Interviewer: Which surface does the binder cover on ClpS, the Clp protease adaptor from Bacteroidota? These are the starting sequences.

Target: MTHYFSNILRDQESPKINPKELEQIDVLEEKEHQIILYNDDVNTFEHVIDCLVKICEHNYLQAEQCAYIVHHSGKCSVKTGSLDELVPKCNALLEEGLSAEVV

Binder: DDEEDDKEIEEILEDLEEKVIKYINLIFVTIELIEELEEEDDDDETKKKIKLYKLIIELFMTKITFLIRRAGKQIFIILRRRAER

A model of the two together, with the target as the first chain:
């Protein structure tokens, strides 16, 4: 476990475990997941497309369509799979500045 | 104007704080789940679940970093507009 997280937690009263948080972790334990990409005001259309091709293995037309859906509808499912497969991809999207989440 | 900018920055920071605290609490819970599993038999299924929880913690940590960077970019844009006035 990370050493500096332990120091941060020691400086606070121990938080009570919220049943909502346990539910969120239980959902992540399921076998099938999706990466959802959300719209944001910071990233260019080109950057989004490039990331989807590179990270989510879209062809260009698929990535372009997803970028349009994100822009118009606010979000789009961009990859499905197991948690083992999706976490590295979601982290890569986040590292590129895209608003992504595993659900 | 400067007052409107200050209000916008305050809203960005309040949103950031709320979301970061959420992910810190999720990391806390996940760490406790790992610690409980480490007290059980050291079989393959337990090892696999611990690896899964470590991936989940990595996801939460990366999300915190992302949120901080996004808030920083939003605030930088506001401050640049102010400097240009």
């Amino acid at each position: 476990m990370t050493h500096y997280f332990s120091n941060i937690l020691r400086d606070q009263e121990s938080p009570k475990i919220n049943p909502k948080e346990l539910e969120q972790i239980d959902v992540l334990e399921e076998k099938e997941h999706q990466i959802i990409l959300y719209n944001d005001d910071v990233n260019t259309f080109e950057h989004v497309i490039d990331c989807l091709v590179k990270i989510c293995e879209h062809n260009y037309l698929q990535a372009e369509q997803c970028a349009y859906i994100v822009h118009h509808s606010g979000k789009c499912s961009v990859k499905t799979g197991s948690l083992d497969e999706l976490v590295p991809k979601c982290n890569a999207l986040l590292e590129e500045g895209l608003s992504a989440e595993v659900v | 104007d400067d007052e409107e900018d200050d209000k916008e920055i305050e809203e960005i920071l309040e949103d950031l704080e709320e979301k970061v605290i959420k992910y810190i609490n999720l990391i806390f819970v996940t760490i406790e789940l790992i610690e409980e599993l480490e007290e059980e038999d050291d079989d393959d299924e337990t090892k696999k679940k611990i690896k899964l929880y470590k991936l989940i913690i990595e996801l939460f940590m990366t999300k915190i970093t992302f949120l901080i960077r996004r808030a920083g970019k939003q605030i930088f844009i506001i401050l640049r507009r102010r400097a240009e006035r």

Designer: The binder's first helix lies against target I17, E21, Q24 and I25. Its second crosses a hydrophobic patch around target L28, L83, V87 and V102, continuing toward L94 and S99. All structures and binding effects here are computed, and none is measured.

Interviewer: The first step is L26->I, where leucine touches target E21, Q24 and I25.

Designer: Predicted binding is about the same, so the start remains the incumbent, our best design so far. Isoleucine keeps E21 and Q24, which apparently suffices.

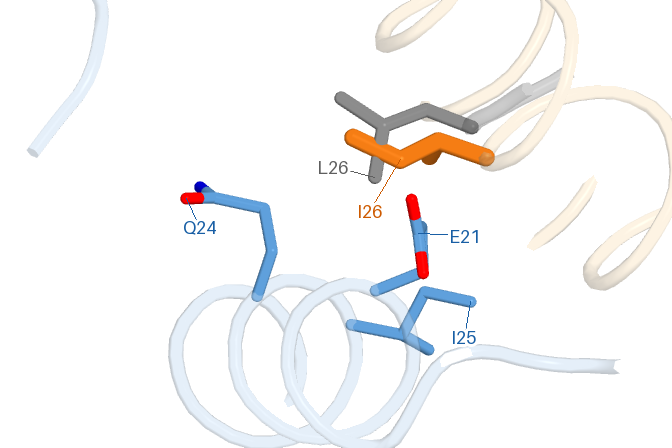
L26->I beside target E21, Q24 and I25, with the old side chain gray, the new one orange and target residues blue. Throughout, dashed lines are the polar contacts of just the one model drawn; some don't hold up in repeat predictions, and the text doesn't count them.

Interviewer: What about T62->L/F66->K? Threonine hydrogen-bonds to target N91 and touches L94, while phenylalanine covers target L94 and G97 through S99.

Designer: The pair is predicted to impair binding and is dropped. The binder shifts, with leucine against target V87, C90 and N91 and lysine forming a salt bridge with E101. Lost cover over L94 may matter, but neither mutation can be blamed individually.

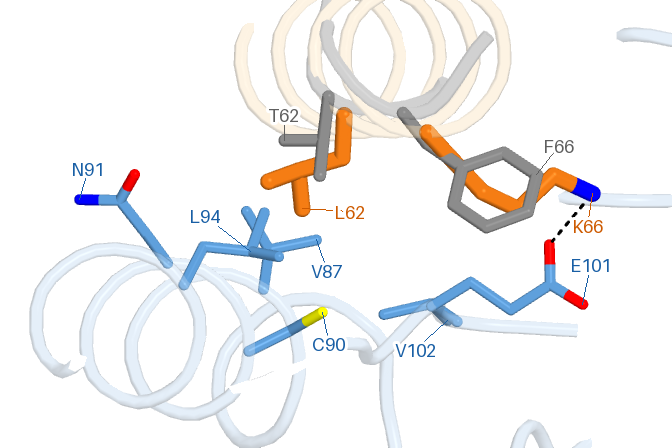
T62->L/F66->K near target V87, C90, N91, L94 and E101, with the old binder overlaid on the new pose.

Interviewer: And K63->I? Lysine rests on target L94 and hydrogen-bonds to the A100 backbone.

Designer: It comes out behind in the prediction, so lysine stays. Isoleucine only grazes L94, probably lacking the reach, and its side chain cannot hydrogen-bond.

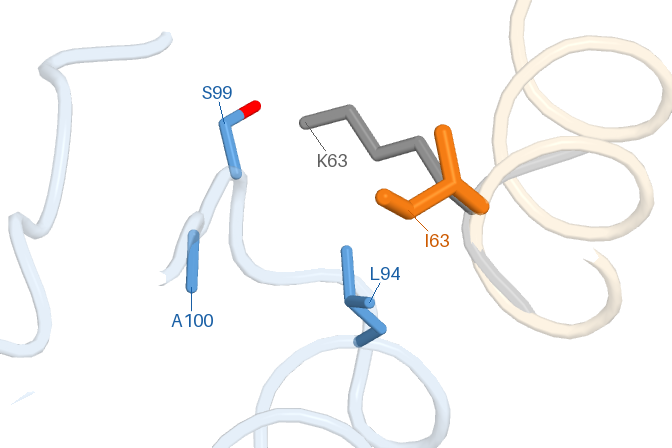
K63->I near target L94, S99 and A100.

Interviewer: L59->V shortens a leucine lying against target V87, C90 and V102.

Designer: This is predicted to improve binding and becomes the incumbent. Valine meets target L28, L83 and V102, and the binder shifts, bringing its Y53 onto target I25 and its E58 onto V87. The benefit may come from this reseating more than from valine's own contacts.

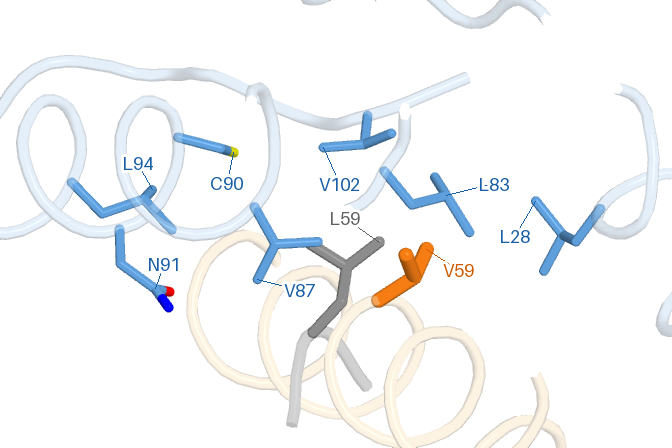
L59->V among target L28, L83, V87, C90 and V102.

Interviewer: Take K73->Y. Lysine now makes a salt bridge with target D40, touches V42 and hydrogen-bonds to the G97 backbone.

Designer: The prediction is level, and lysine stays. Tyrosine lies along target D40, D41 and V42 and hydrogen-bonds to D41, plausibly making up for the lost charge pair.

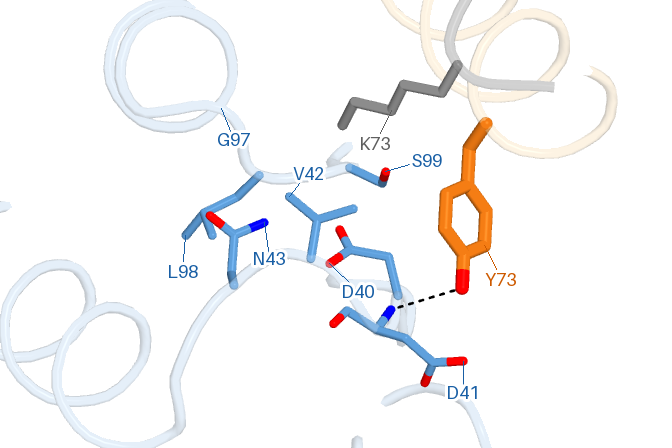
K73->Y beside target D40, D41, V42 and G97.

Interviewer: How does L33->M fare, given that leucine touches target I25?

Designer: Predicted binding hardly moves, and the incumbent stands. Methionine, also hydrophobic, makes the same contact.

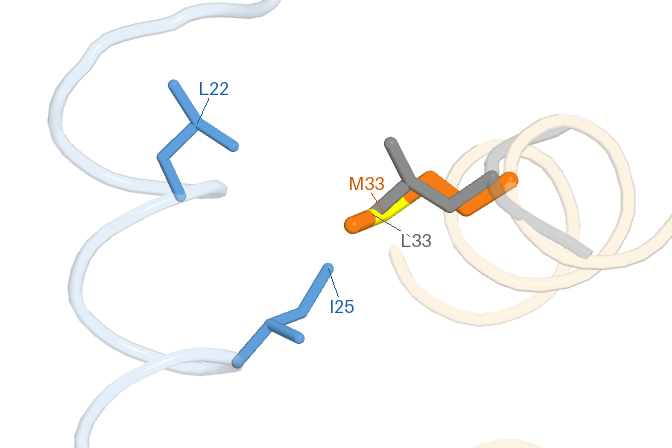
L33->M near target L22 and I25.

Interviewer: And L33->S, replacing that same leucine on target I25?

Designer: It comes out even in the prediction and is not kept. Serine makes no lasting contact, suggesting this one is dispensable, though new contacts nearby, such as binder N25 with target I17, may compensate.

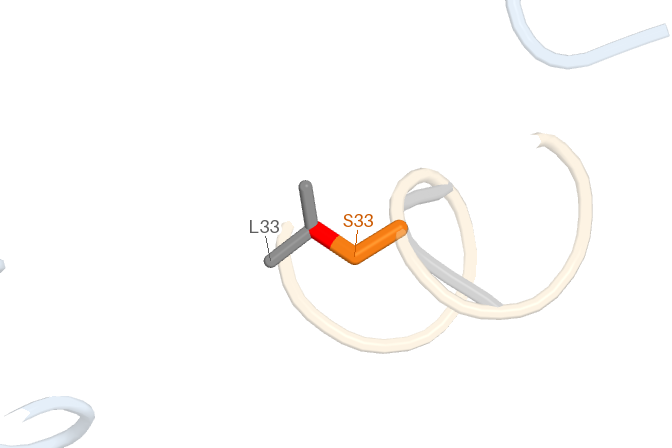
L33->S, with the old binder overlaid on the new pose and no target residue near enough to draw.

Interviewer: Consider K63->Y. In the incumbent, lysine pairs with target E101 and hydrogen-bonds to the V102 backbone.

Designer: Binding is predicted to hold steady, so lysine remains. Tyrosine rests against E101, and binder T62 gains a hydrogen bond to target N91. Together with the isoleucine result, this suggests reach matters more than charge here.

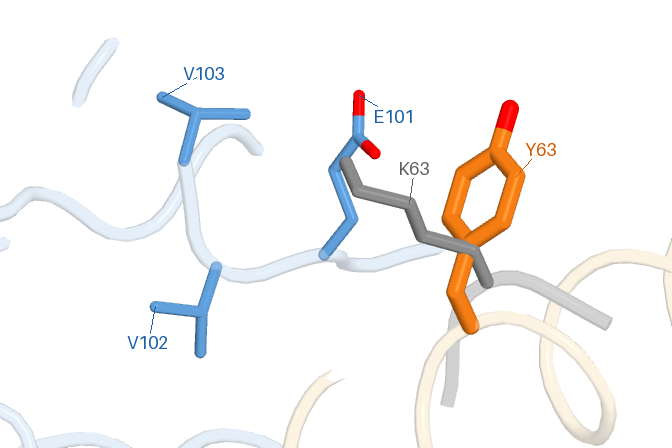
K63->Y beside target E101, V102 and V103.

Interviewer: K51->H replaces a lysine with no stable target contact.

Designer: The prediction shows no real change, and the incumbent stays. Histidine hydrogen-bonds to target D84, but a bond at the rim may gain little over bonding with water.

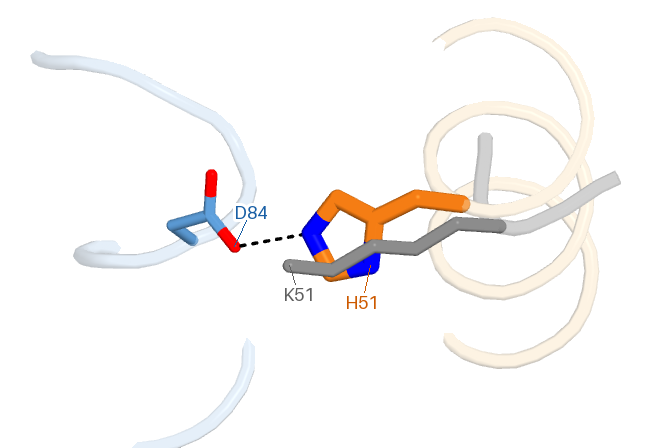
K51->H near target D84.

Interviewer: What of E40->Q/K49->E? The glutamate has no steady partner, and the lysine forms a salt bridge with target E29.

Designer: The pair ties in the prediction and is set aside. Glutamine brushes target Y4 and the new glutamate touches target M1. The salt bridge seems expendable, unless new contacts with the target's N-terminus mask its loss.

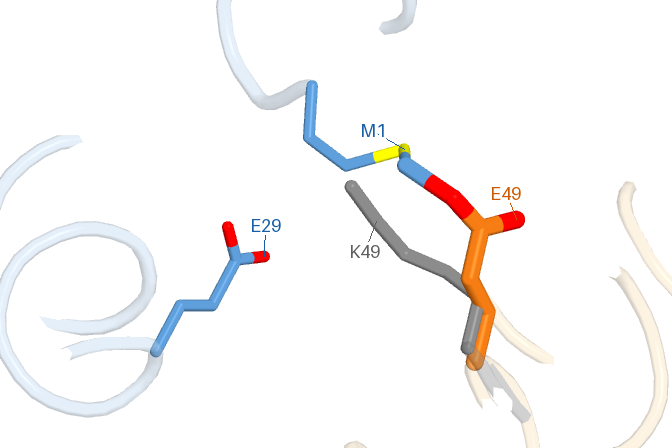
K49->E near target M1 and E29.

Interviewer: Then comes E36->W/F66->T. Glutamate makes no lasting contact, while phenylalanine now lies on target Y38 and S99.

Designer: Together they leave predicted binding unchanged, and neither is kept. Tryptophan meets target E13, S14 and P15. Threonine retains Y38 and S99 and hydrogen-bonds to the A100 backbone. The ring may be replaceable, or the two effects may cancel.

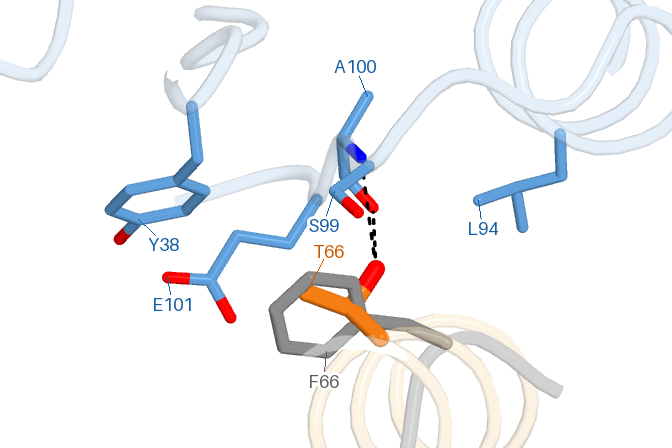
F66->T beside target Y38, S99 and A100.

Interviewer: And L52->Q/R69->N? Leucine touches target E29, and arginine grazes target L94 and E95.

Designer: This comes out ahead in the prediction, and both join V59 in the new incumbent. Glutamine hydrogen-bonds to the target L28 backbone, asparagine only brushes L94, and binder I56 gains contact with target E29. A polar residue may suit that acidic edge better than leucine, but the credit belongs to the pair.

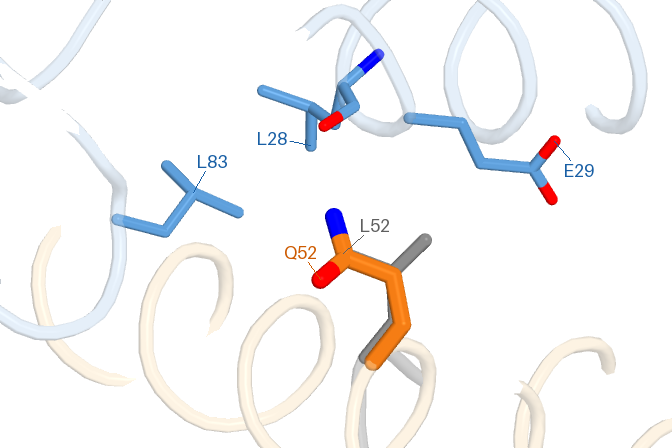
L52->Q near target L28, E29 and L83.

Interviewer: Consider L26->I/K73->V. Leucine touches target E21 and Q24. Lysine contacts target V42, pairs with D40, and hydrogen-bonds to S99 and the G97 backbone.

Designer: Binding is predicted to be greatly impaired, so the incumbent stays. Isoleucine keeps its neighbors and adds target I25, but valine retains only V42. Since L26->I alone is neutral in the starting design, suspicion falls on valine, which offers none of the polar bonds lysine or tyrosine makes. That is an inference, as K73->V is not isolated.

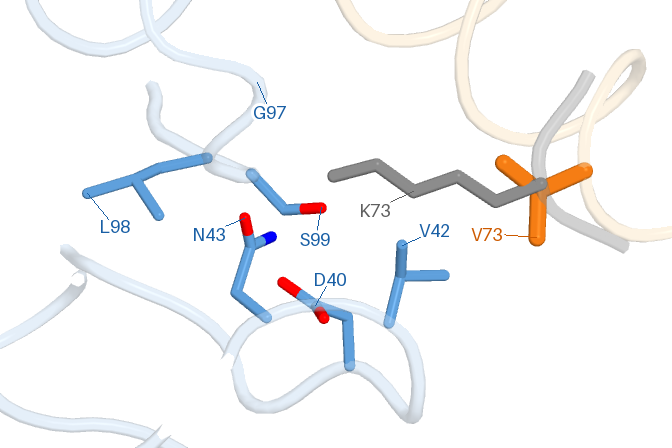
K73->V near target D40, V42, G97 and S99.

Interviewer: What does T62->S do? Threonine now only skims target V87, C90, N91 and L94.

Designer: Little, according to the prediction, and threonine stays. Serine skims the same residues except V87, so the methyl group probably contributes little.

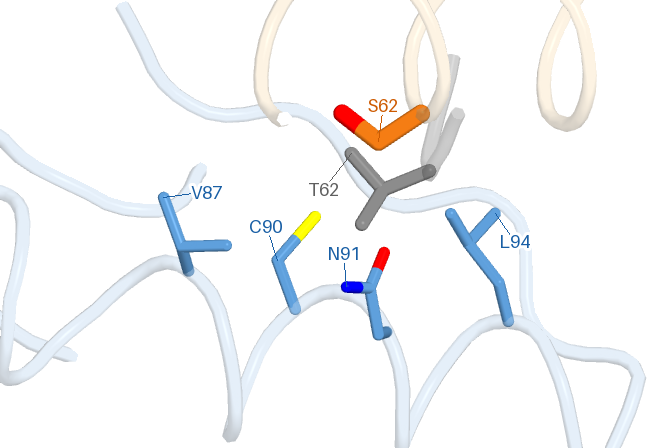
T62->S near target V87, C90, N91 and L94.

Interviewer: And Q52->K/V59->L? Glutamine bonds to the target L28 backbone, and valine sits against target L28, L83 and V102.

Designer: The prediction puts it level with the incumbent, which stands. Lysine grazes target E29, while leucine keeps valine's partners and adds V87. Unless the effects offset each other, neither valine nor glutamine's hydrogen bond appears essential in this setting.

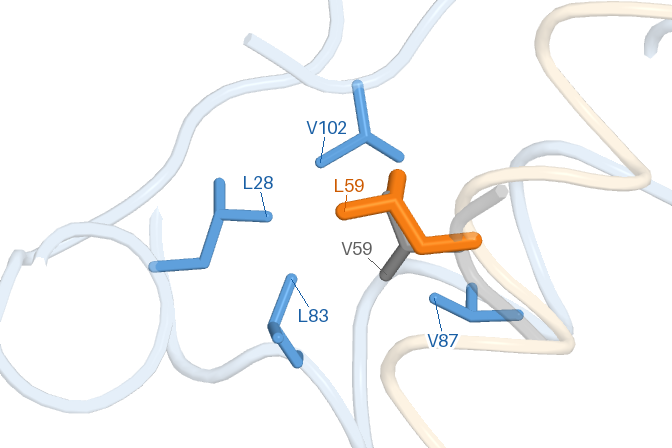
V59->L among target L28, L83, V87 and V102.

Interviewer: N69->Q lengthens an asparagine that lightly touches target L94.

Designer: Predicted binding is much the same, and asparagine stays. Glutamine rests on L94 and hydrogen-bonds to its backbone. The contacts don't explain why this brings no gain.

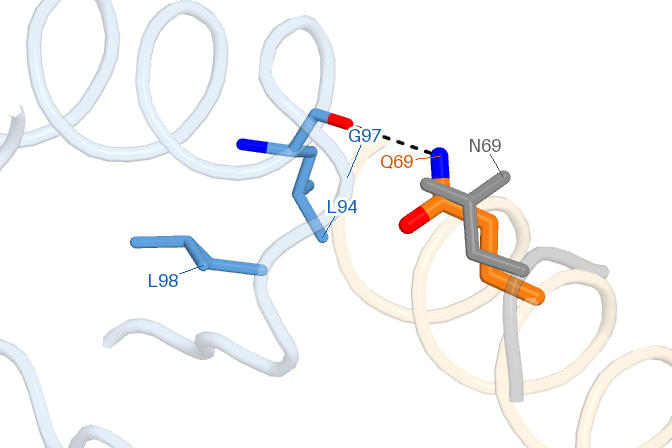
N69->Q beside target L94, G97 and L98.

Interviewer: Which design is best overall?

Designer: The incumbent carrying L52->Q/L59->V/R69->N. It comes out far ahead of the start in the prediction, with a confidently modelled interface.

Final binder: DDEEDDKEIEEILEDLEEKVIKYINLIFVTIELIEELEEEDDDDETKKKIKQYKLIIEVFMTKITFLINRAGKQIFIILRRRAER

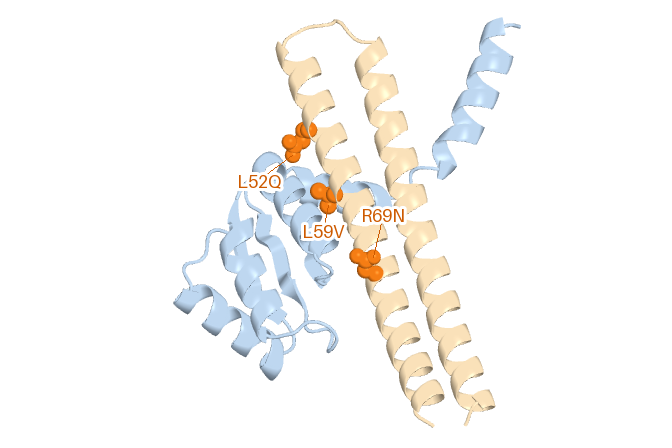
The final complex, with the target pale blue, the binder pale orange and side chains that differ from the start as orange spheres.

Interviewer: So what does this target want from a binder?

Designer: The predictions favor a hydrophobic center, with binder I56, F60 and valine or leucine at 59 covering target I25, L28, L83 and V102. Binder Y53 bonds to target E29 and F66 covers target Y38, S99 and A100, though the individual worth of these contacts is unknown, as it is for I56 and F60.

Around that center, they favor long side chains able to make polar contacts: lysine or tyrosine at 63, toward target E101, and at 73, toward the target D40 loop. Binder 52 appears suited to a polar residue, while 26, 33 and 51 tolerate the changes tried.

They argue against short, branched hydrophobic residues at 63 and probably 73, and against T62->L/F66->K together. Extra hydrogen bonds at the rim do not reliably improve predicted binding.